# Side-chain swaps in a nanobody against an AraC-family regulator

The surface covered by the starting nanobody was largely helical, with nonpolar side chains lying among charged and polar ones. It belonged to an AraC-family transcriptional regulator from Bacteroidales, possibly a single domain of that protein. All structures and outcomes here were computed, and none was tested by experiment.

Target: MASFRKGTHINPKEITITSLDEKLIQKALECIEKNMDNTEYNVEALSADMGLERSSLYRKMQAIAGQTPTEFMRSIRLKRAARLLESGQYSVQEISWMVGFNTPRYFSSYFKEMFGMTPSAYAARNRKQA

Starting nanobody: QVQLQESGGGLVAAGGSLRLSCAASGNVLIINNMGWYRQAPGKERELVASINPAGETIYADSVKGRFTISRDNAKNTVYLAMASLKPEDTAVYYCAASLSKAPLEGMRSSEYYAYWGQGTQVTVSS

In silico complex, binder last:
Amino acid sequence: MASFRKGTHINPKEITITSLDEKLIQKALECIEKNMDNTEYNVEALSADMGLERSSLYRKMQAIAGQTPTEFMRSIRLKRAARLLESGQYSVQEISWMVGFNTPRYFSSYFKEMFGMTPSAYAARNRKQA
Amino acid sequence: QVQLQESGGGLVAAGGSLRLSCAASGNVLIINNMGWYRQAPGKERELVASINPAGETIYADSVKGRFTISRDNAKNTVYLAMASLKPEDTAVYYCAASLSKAPLEGMRSSEYYAYWGQGTQVTVSS
């Protein structure tokens, strides 16, 4: 149990997320990626796919990643969206659907919260920096 | 798994400049904060700088005004531009990445960083 703790060892070789914690995060990421464009894929579905009760998933995700399962899933979708924006191949609207948002306005709002700028601005900035 | 690879260390004269890079690979979508820590011989590992996905930064007082952290989310890479280097900056520099969003003060704590690089040596000669 516990992947992050204040006041524990700071030696890189002795600071460990357990192999079970890493496998849990890996499994969650795989489930989310498989269902990335499914707007109905929620925490209930994720917990079922992982073979965990919702309360257990919540507790483990908070301990390991410091996020609720809803927050974790949303963060993965937004990070995938950032990579799609960088490709230059899709509109903001298309990307919102590809990463499972029903509402482009919610997508843009959450994206700005995480990345500090709108999806359109993010795409424009990345082309200048590419 | 996430792996971090530092580059850009080396020997430089006092007053000189170096630019460190750290590229993340593997399950990079789970990474939130990225930062640089350093450890001189016989000293504890200390924060140098850290940056979140939105580009907000923190710095150790000892490097403020001389070092700049930046991040390229597209390349999953964090950079540390070091200028006006002093012999006291001599250390092994480690890249670190977190799974969780830490509050601003938590970005200073090494305990919030789940992944660490192997380190790159920076040596500043007088």

Residues were numbered sequentially along each chain. The binder's CDR1 loop lay against target I25, L29 and I76 and hydrogen-bonded to target Q26 and K79. CDR2 met target M114, while CDR3 reached target I17 and A65. Each mutant was compared with the working design, the best one up to that point.

## 1. I31E and A54L

Both swapped binder residues had made backbone hydrogen bonds, I31 in CDR1 to target K79 and A54 in CDR2 to target M114. The pair brought a large predicted loss. No reliable complex emerged, so the cause stayed open, but placing a glutamate near a target lysine had not been enough to secure the interface.

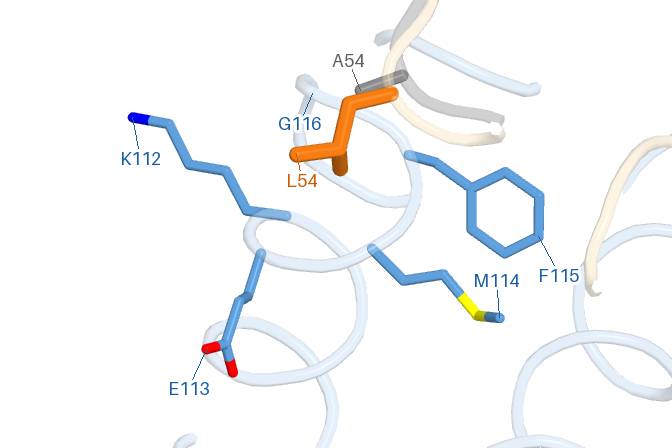
Binder A54L, old side chain gray and new orange, beside target E113, M114 and F115 in blue. Here and below, any dashes link polar atoms that lie close in one sampled model; the discussion ignores those that don't recur across predictions.

## 2. I30A and E111M

Binder I30 in CDR1 had rested against target I25, whereas E111 in CDR3 had no lasting partner. This mutant was a far poorer predicted binder and could not be placed with confidence. Alanine may have left a nonpolar gap, although its effect was not separated from that of the methionine.

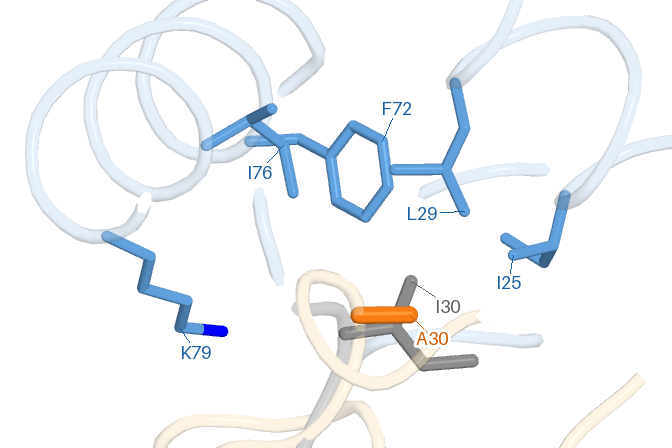
Binder I30A with target I25, L29, F72 and I76.

## 3. P53L

Leucine replaced the binder's CDR2 proline, which had touched target M114. The predicted effect was strongly negative. With no dependable model, the contacts offered no explanation. Proline restricts the backbone, and this version of the binder may have relied on that stiffness.

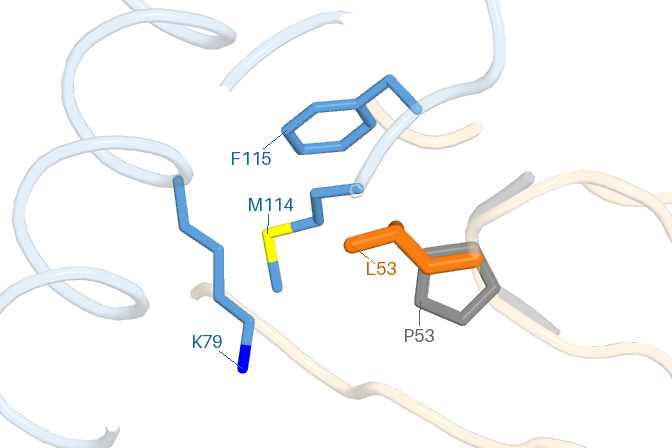
Binder P53L near target K79, M114 and F115.

## 4. E111D and Y113A

Two binder CDR3 side chains were shortened, neither of which had steadily touched the target. The swaps were predicted to be tolerated, with no real change, and were not kept. The binder shifted, with D111 grazing target N11 through E14 and A113 grazing target I15. Binder A54 lost its backbone bond to target M114, which suggested that this bond was dispensable in that arrangement.

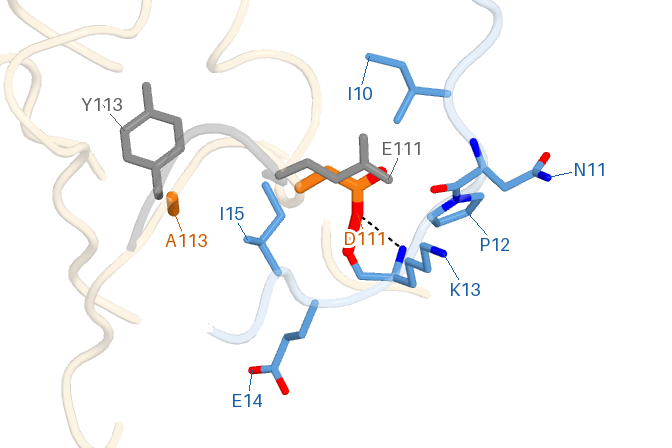
Binder E111D and Y113A beside target I10 through I15.

## 5. N27R and Y113I

Binder N27 in CDR1 had hydrogen-bonded to target Q26 and leaned on target L29, while binder Y113 had no regular contact. The mutant badly underperformed in silico, and its position on the target was uncertain. A long, charged arginine may have suited the asparagine's site poorly, but this pair could not establish that.

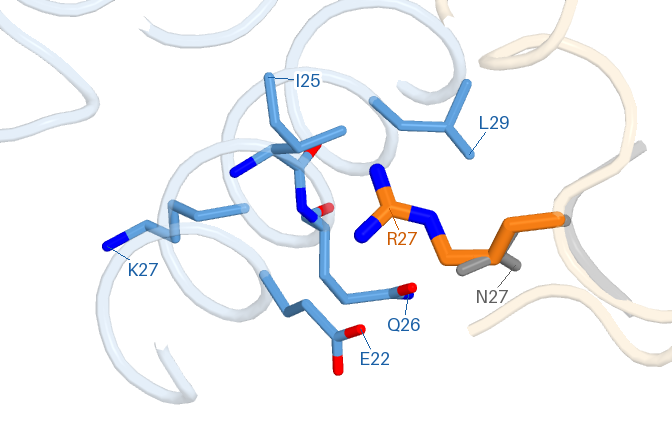
Binder N27R with target E22, I25, Q26 and L29.

## 6. S100N

This swap lengthened a serine in the binder's CDR3 that had sat against target A65. It gave a predicted gain, and the mutant became the working design. N100 kept that contact and added a hydrogen bond to the backbone of target G66, probably because its amide reached farther than the hydroxyl. The binder also moved, giving up the bond between its N27 and target Q26.

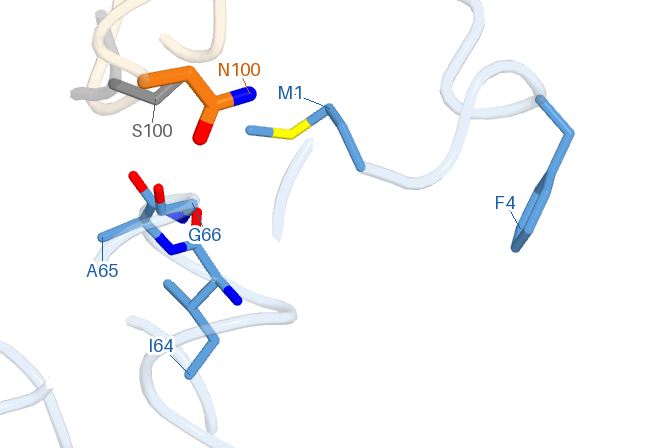
Binder S100N beside target I64, A65 and G66.

## 7. P53L

The CDR2 swap was repeated in the binder carrying N100, where P53 lay against target F115. It was predicted to be severely damaging, and no trustworthy arrangement was found. Whatever N100 contributed, it had apparently not equipped the binder to accept this leucine.

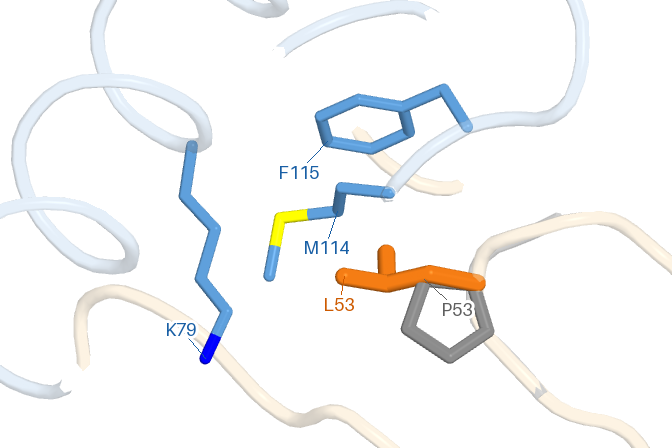
Binder P53L alongside target K79, M114 and F115.

## 8. N27R

Arginine was introduced alone at binder N27, which by then touched only target L29. A steep predicted loss followed, without a credible complex. Because the bond to target Q26 was already gone, breaking it could not be the explanation. Arginine's size or charge, or an altered CDR1 shape, seemed likelier.

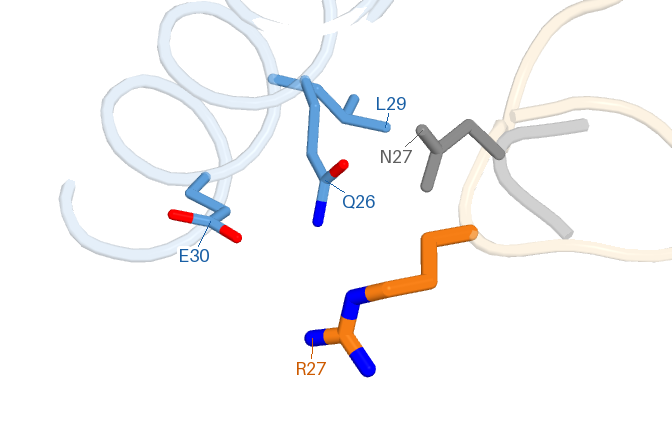
Binder N27R near target Q26, L29 and E30.

## 9. N27S and Y115D

Binder N27, next to target L29, became serine, and CDR3 Y115, which had brushed target I17 and E22, became aspartate. The result was a much poorer predicted binder with no settled placement. Aspartate might have been repelled by target E22, or CDR1 might have needed asparagine specifically.

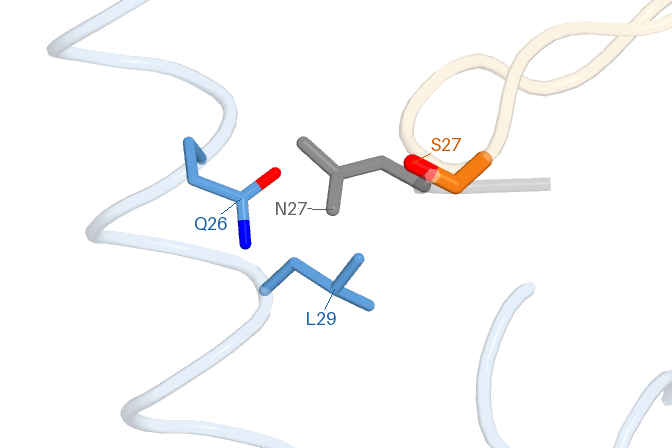
Binder N27S with target Q26 and L29.

## 10. L29F

The binder's L29 in CDR1 had nestled among target L29, I76 and K79, with its backbone hydrogen-bonded to that lysine. Phenylalanine had a sharply negative predicted effect. Its contacts could not be modelled reliably, but the rigid ring was plausibly too bulky for a site that accommodated a branched leucine.

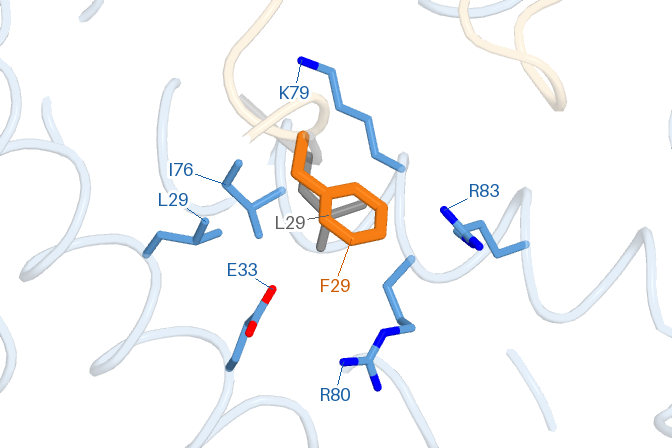
Binder L29F among target L29, I76, K79 and R80.

## 11. A54K and K101R

Binder A54 had bonded backbone to backbone with target M114 and touched target F115, while K101 in CDR3 lay against target Q67. Together the swaps underperformed by a wide margin in silico, leaving no interpretable interface. Both mutants with a larger residue at position 54 had fared badly, hinting at limited room, though each carried a second swap.

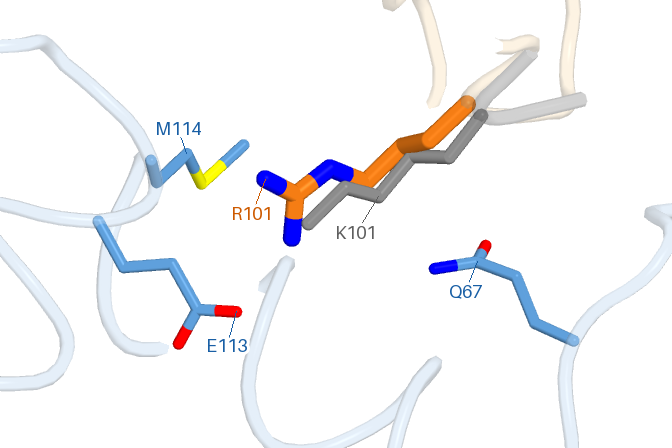
Binder K101R, with target Q67, E113 and M114 drawn.

## 12. I30Y and A114G

Binder I30 had contacted target I25, and A114 in CDR3 had contacted target I17. The combination was predicted to be highly damaging, and the complex was left unresolved. Tyrosine could have crowded the nonpolar patch, while glycine could have loosened CDR3 and removed a useful methyl group.

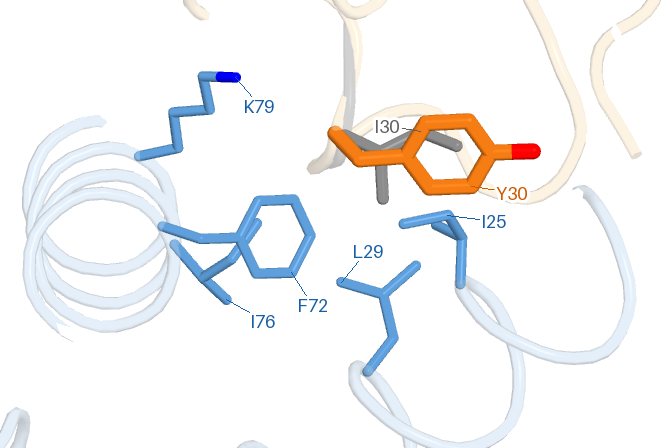
Binder I30Y facing target I25, L29, F72 and I76.

## 13. Y112R and Y113Q

Of these neighbouring tyrosines in the binder's CDR3, Y112 had no stable partner and Y113 only skimmed target T16. The mutant outperformed the working design in silico, and both swaps were carried forward.

In the shifted complex, Q113 settled against target I17 and I64, while R112 lightly touched target E14, I15, T16 and A63. New backbone hydrogen bonds joined binder Q1 to target E22 and binder L99 to target Q67. Trading the rings for flexible polar side chains may have let the loop seat more closely, but neither swap could be credited alone.

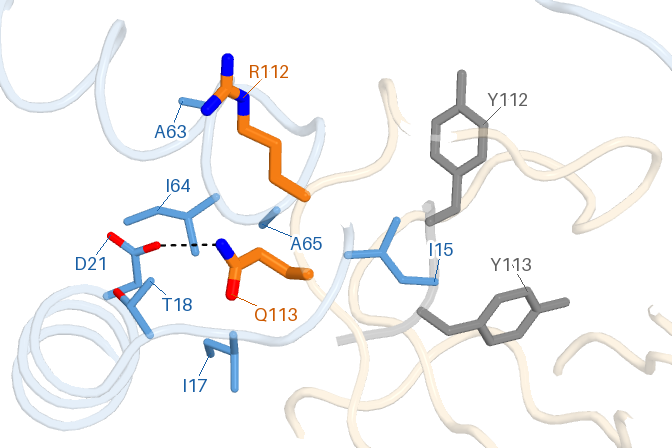
Binder Y112R and Y113Q with target I15, I17, A63 and I64.

## 14. R108M and R112Y

Binder R108 in CDR3, which had no persistent contact, became methionine, and R112, at the edge of target E14 through T16 and A63, returned to tyrosine. The predicted loss was large.

M108 found no partner, and Y112 merely grazed target T16. As the binder moved, its L29 gained contact with target L29, but its N76 and L99 lost their bonds to target R83 and Q67, respectively. Binder D72 also approached the like-charged target E86. The arginines may therefore have mattered indirectly, with one or both influencing orientation.

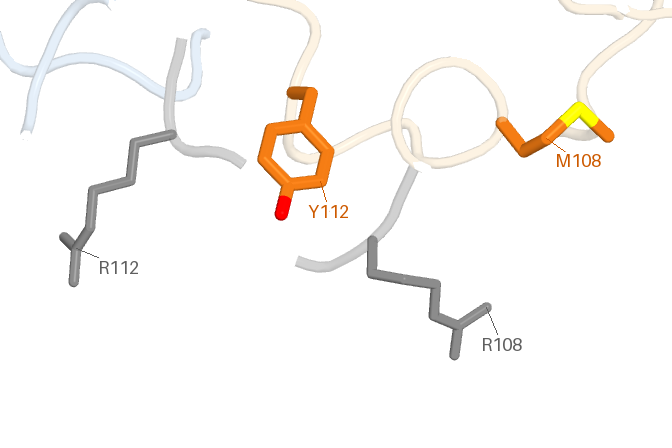
Binder R108M and R112Y, with no target residue near enough to be drawn.

## 15. P53L and N100S

Binder P53 had rested on target F115, and N100 by this stage made only glancing contact with target A65 and G66. This mutant was a better predicted binder and became the working design.

L53 spread across target K79, M114 and F115, S100 just reached target A65, and binder I30 lost contact with target L29. Leucine probably covered the nonpolar patch more fully than proline. Since the same swap had twice been predicted to be very damaging, its acceptance may have depended on R112 and Q113. Serine at position 100 could not explain it alone, having also been present in mutant 3.

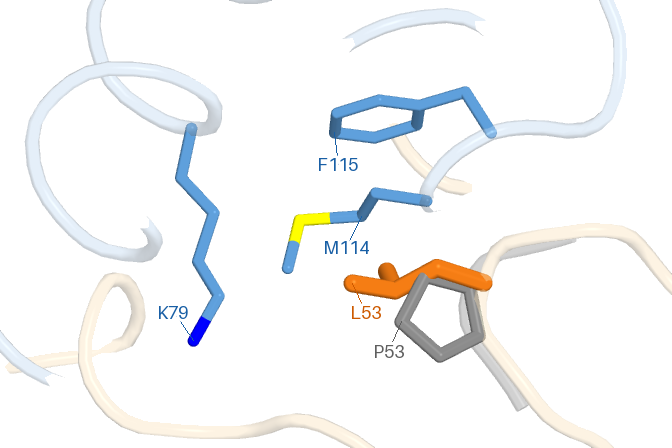
Binder P53L with target K79, M114 and F115.

## 16. A102L and A114N

In the binder's CDR3, A102 had no steady partner, whereas A114 had paired its backbone with those of target I15 and I17. The predicted effect was negative, and the swaps were dropped.

L102 remained unengaged, while binder N114 and Q113 made backbone hydrogen bonds to target T16. The binder shifted, and its framework residues Y37, E44 and R45 lost contacts with target H9 and I10. Asparagine may have displaced the backbone pairing and disturbed the adjoining target segment, though leucine's role was not isolated.

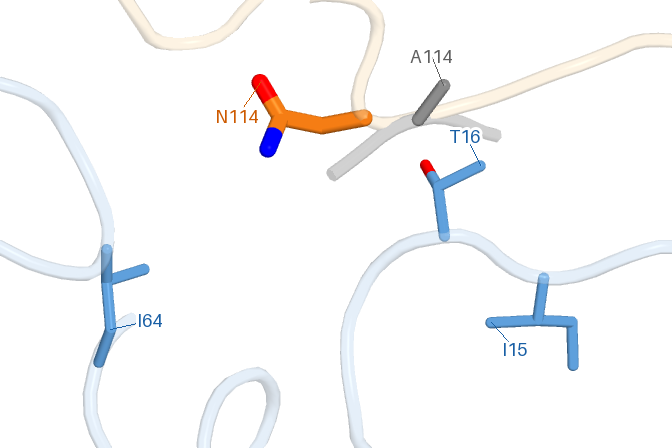
Binder A114N beside target I15, T16 and I64.

## The resulting design and the target's preferences

Mutant 15 was the best overall and a far better predicted binder than the start. It carried P53L, Y112R and Y113Q, with position 100 back at serine.

Final nanobody: QVQLQESGGGLVAAGGSLRLSCAASGNVLIINNMGWYRQAPGKERELVASINLAGETIYADSVKGRFTISRDNAKNTVYLAMASLKPEDTAVYYCAASLSKAPLEGMRSSERQAYWGQGTQVTVSS

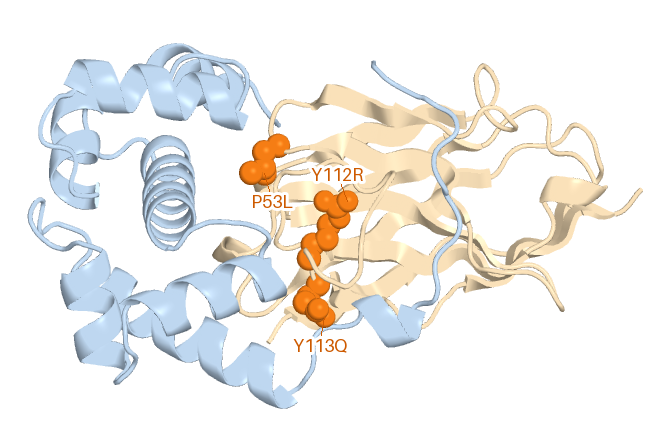
The whole final complex, target pale blue and binder pale orange, with side chains that differ from the start as orange spheres.

In the binder's CDR1, the predictions favored the original residues: an amide at N27 beside target Q26, aliphatic L29 against target K79, and aliphatic I30 against target I25 and F72. The backbone at binder L29 and I31, together with N32, hydrogen-bonded to target K79. In CDR2, they favored a small A54 beside target M114 and F115, and accepted leucine at 53 only alongside the altered CDR3.

In CDR3, the favored combination was flexible, polar R112 and Q113, a small A114 paired with the backbone of target I15 and I17, and aromatic Y115 against target I17 and E22. Binder L99 added nonpolar contact with target I25 and A65. The framework also carried part of the modelled interface, with binder Y37, E44 through L47, and W116 holding the target stretch from T8 to T16.

The predictions argued most directly against arginine at binder position 27 and phenylalanine at 29. With less certainty, because the swaps came in pairs, they disfavored replacing I30 or A114, enlarging A54, placing acidic residues at 31 or 115, and removing R108 and R112 together.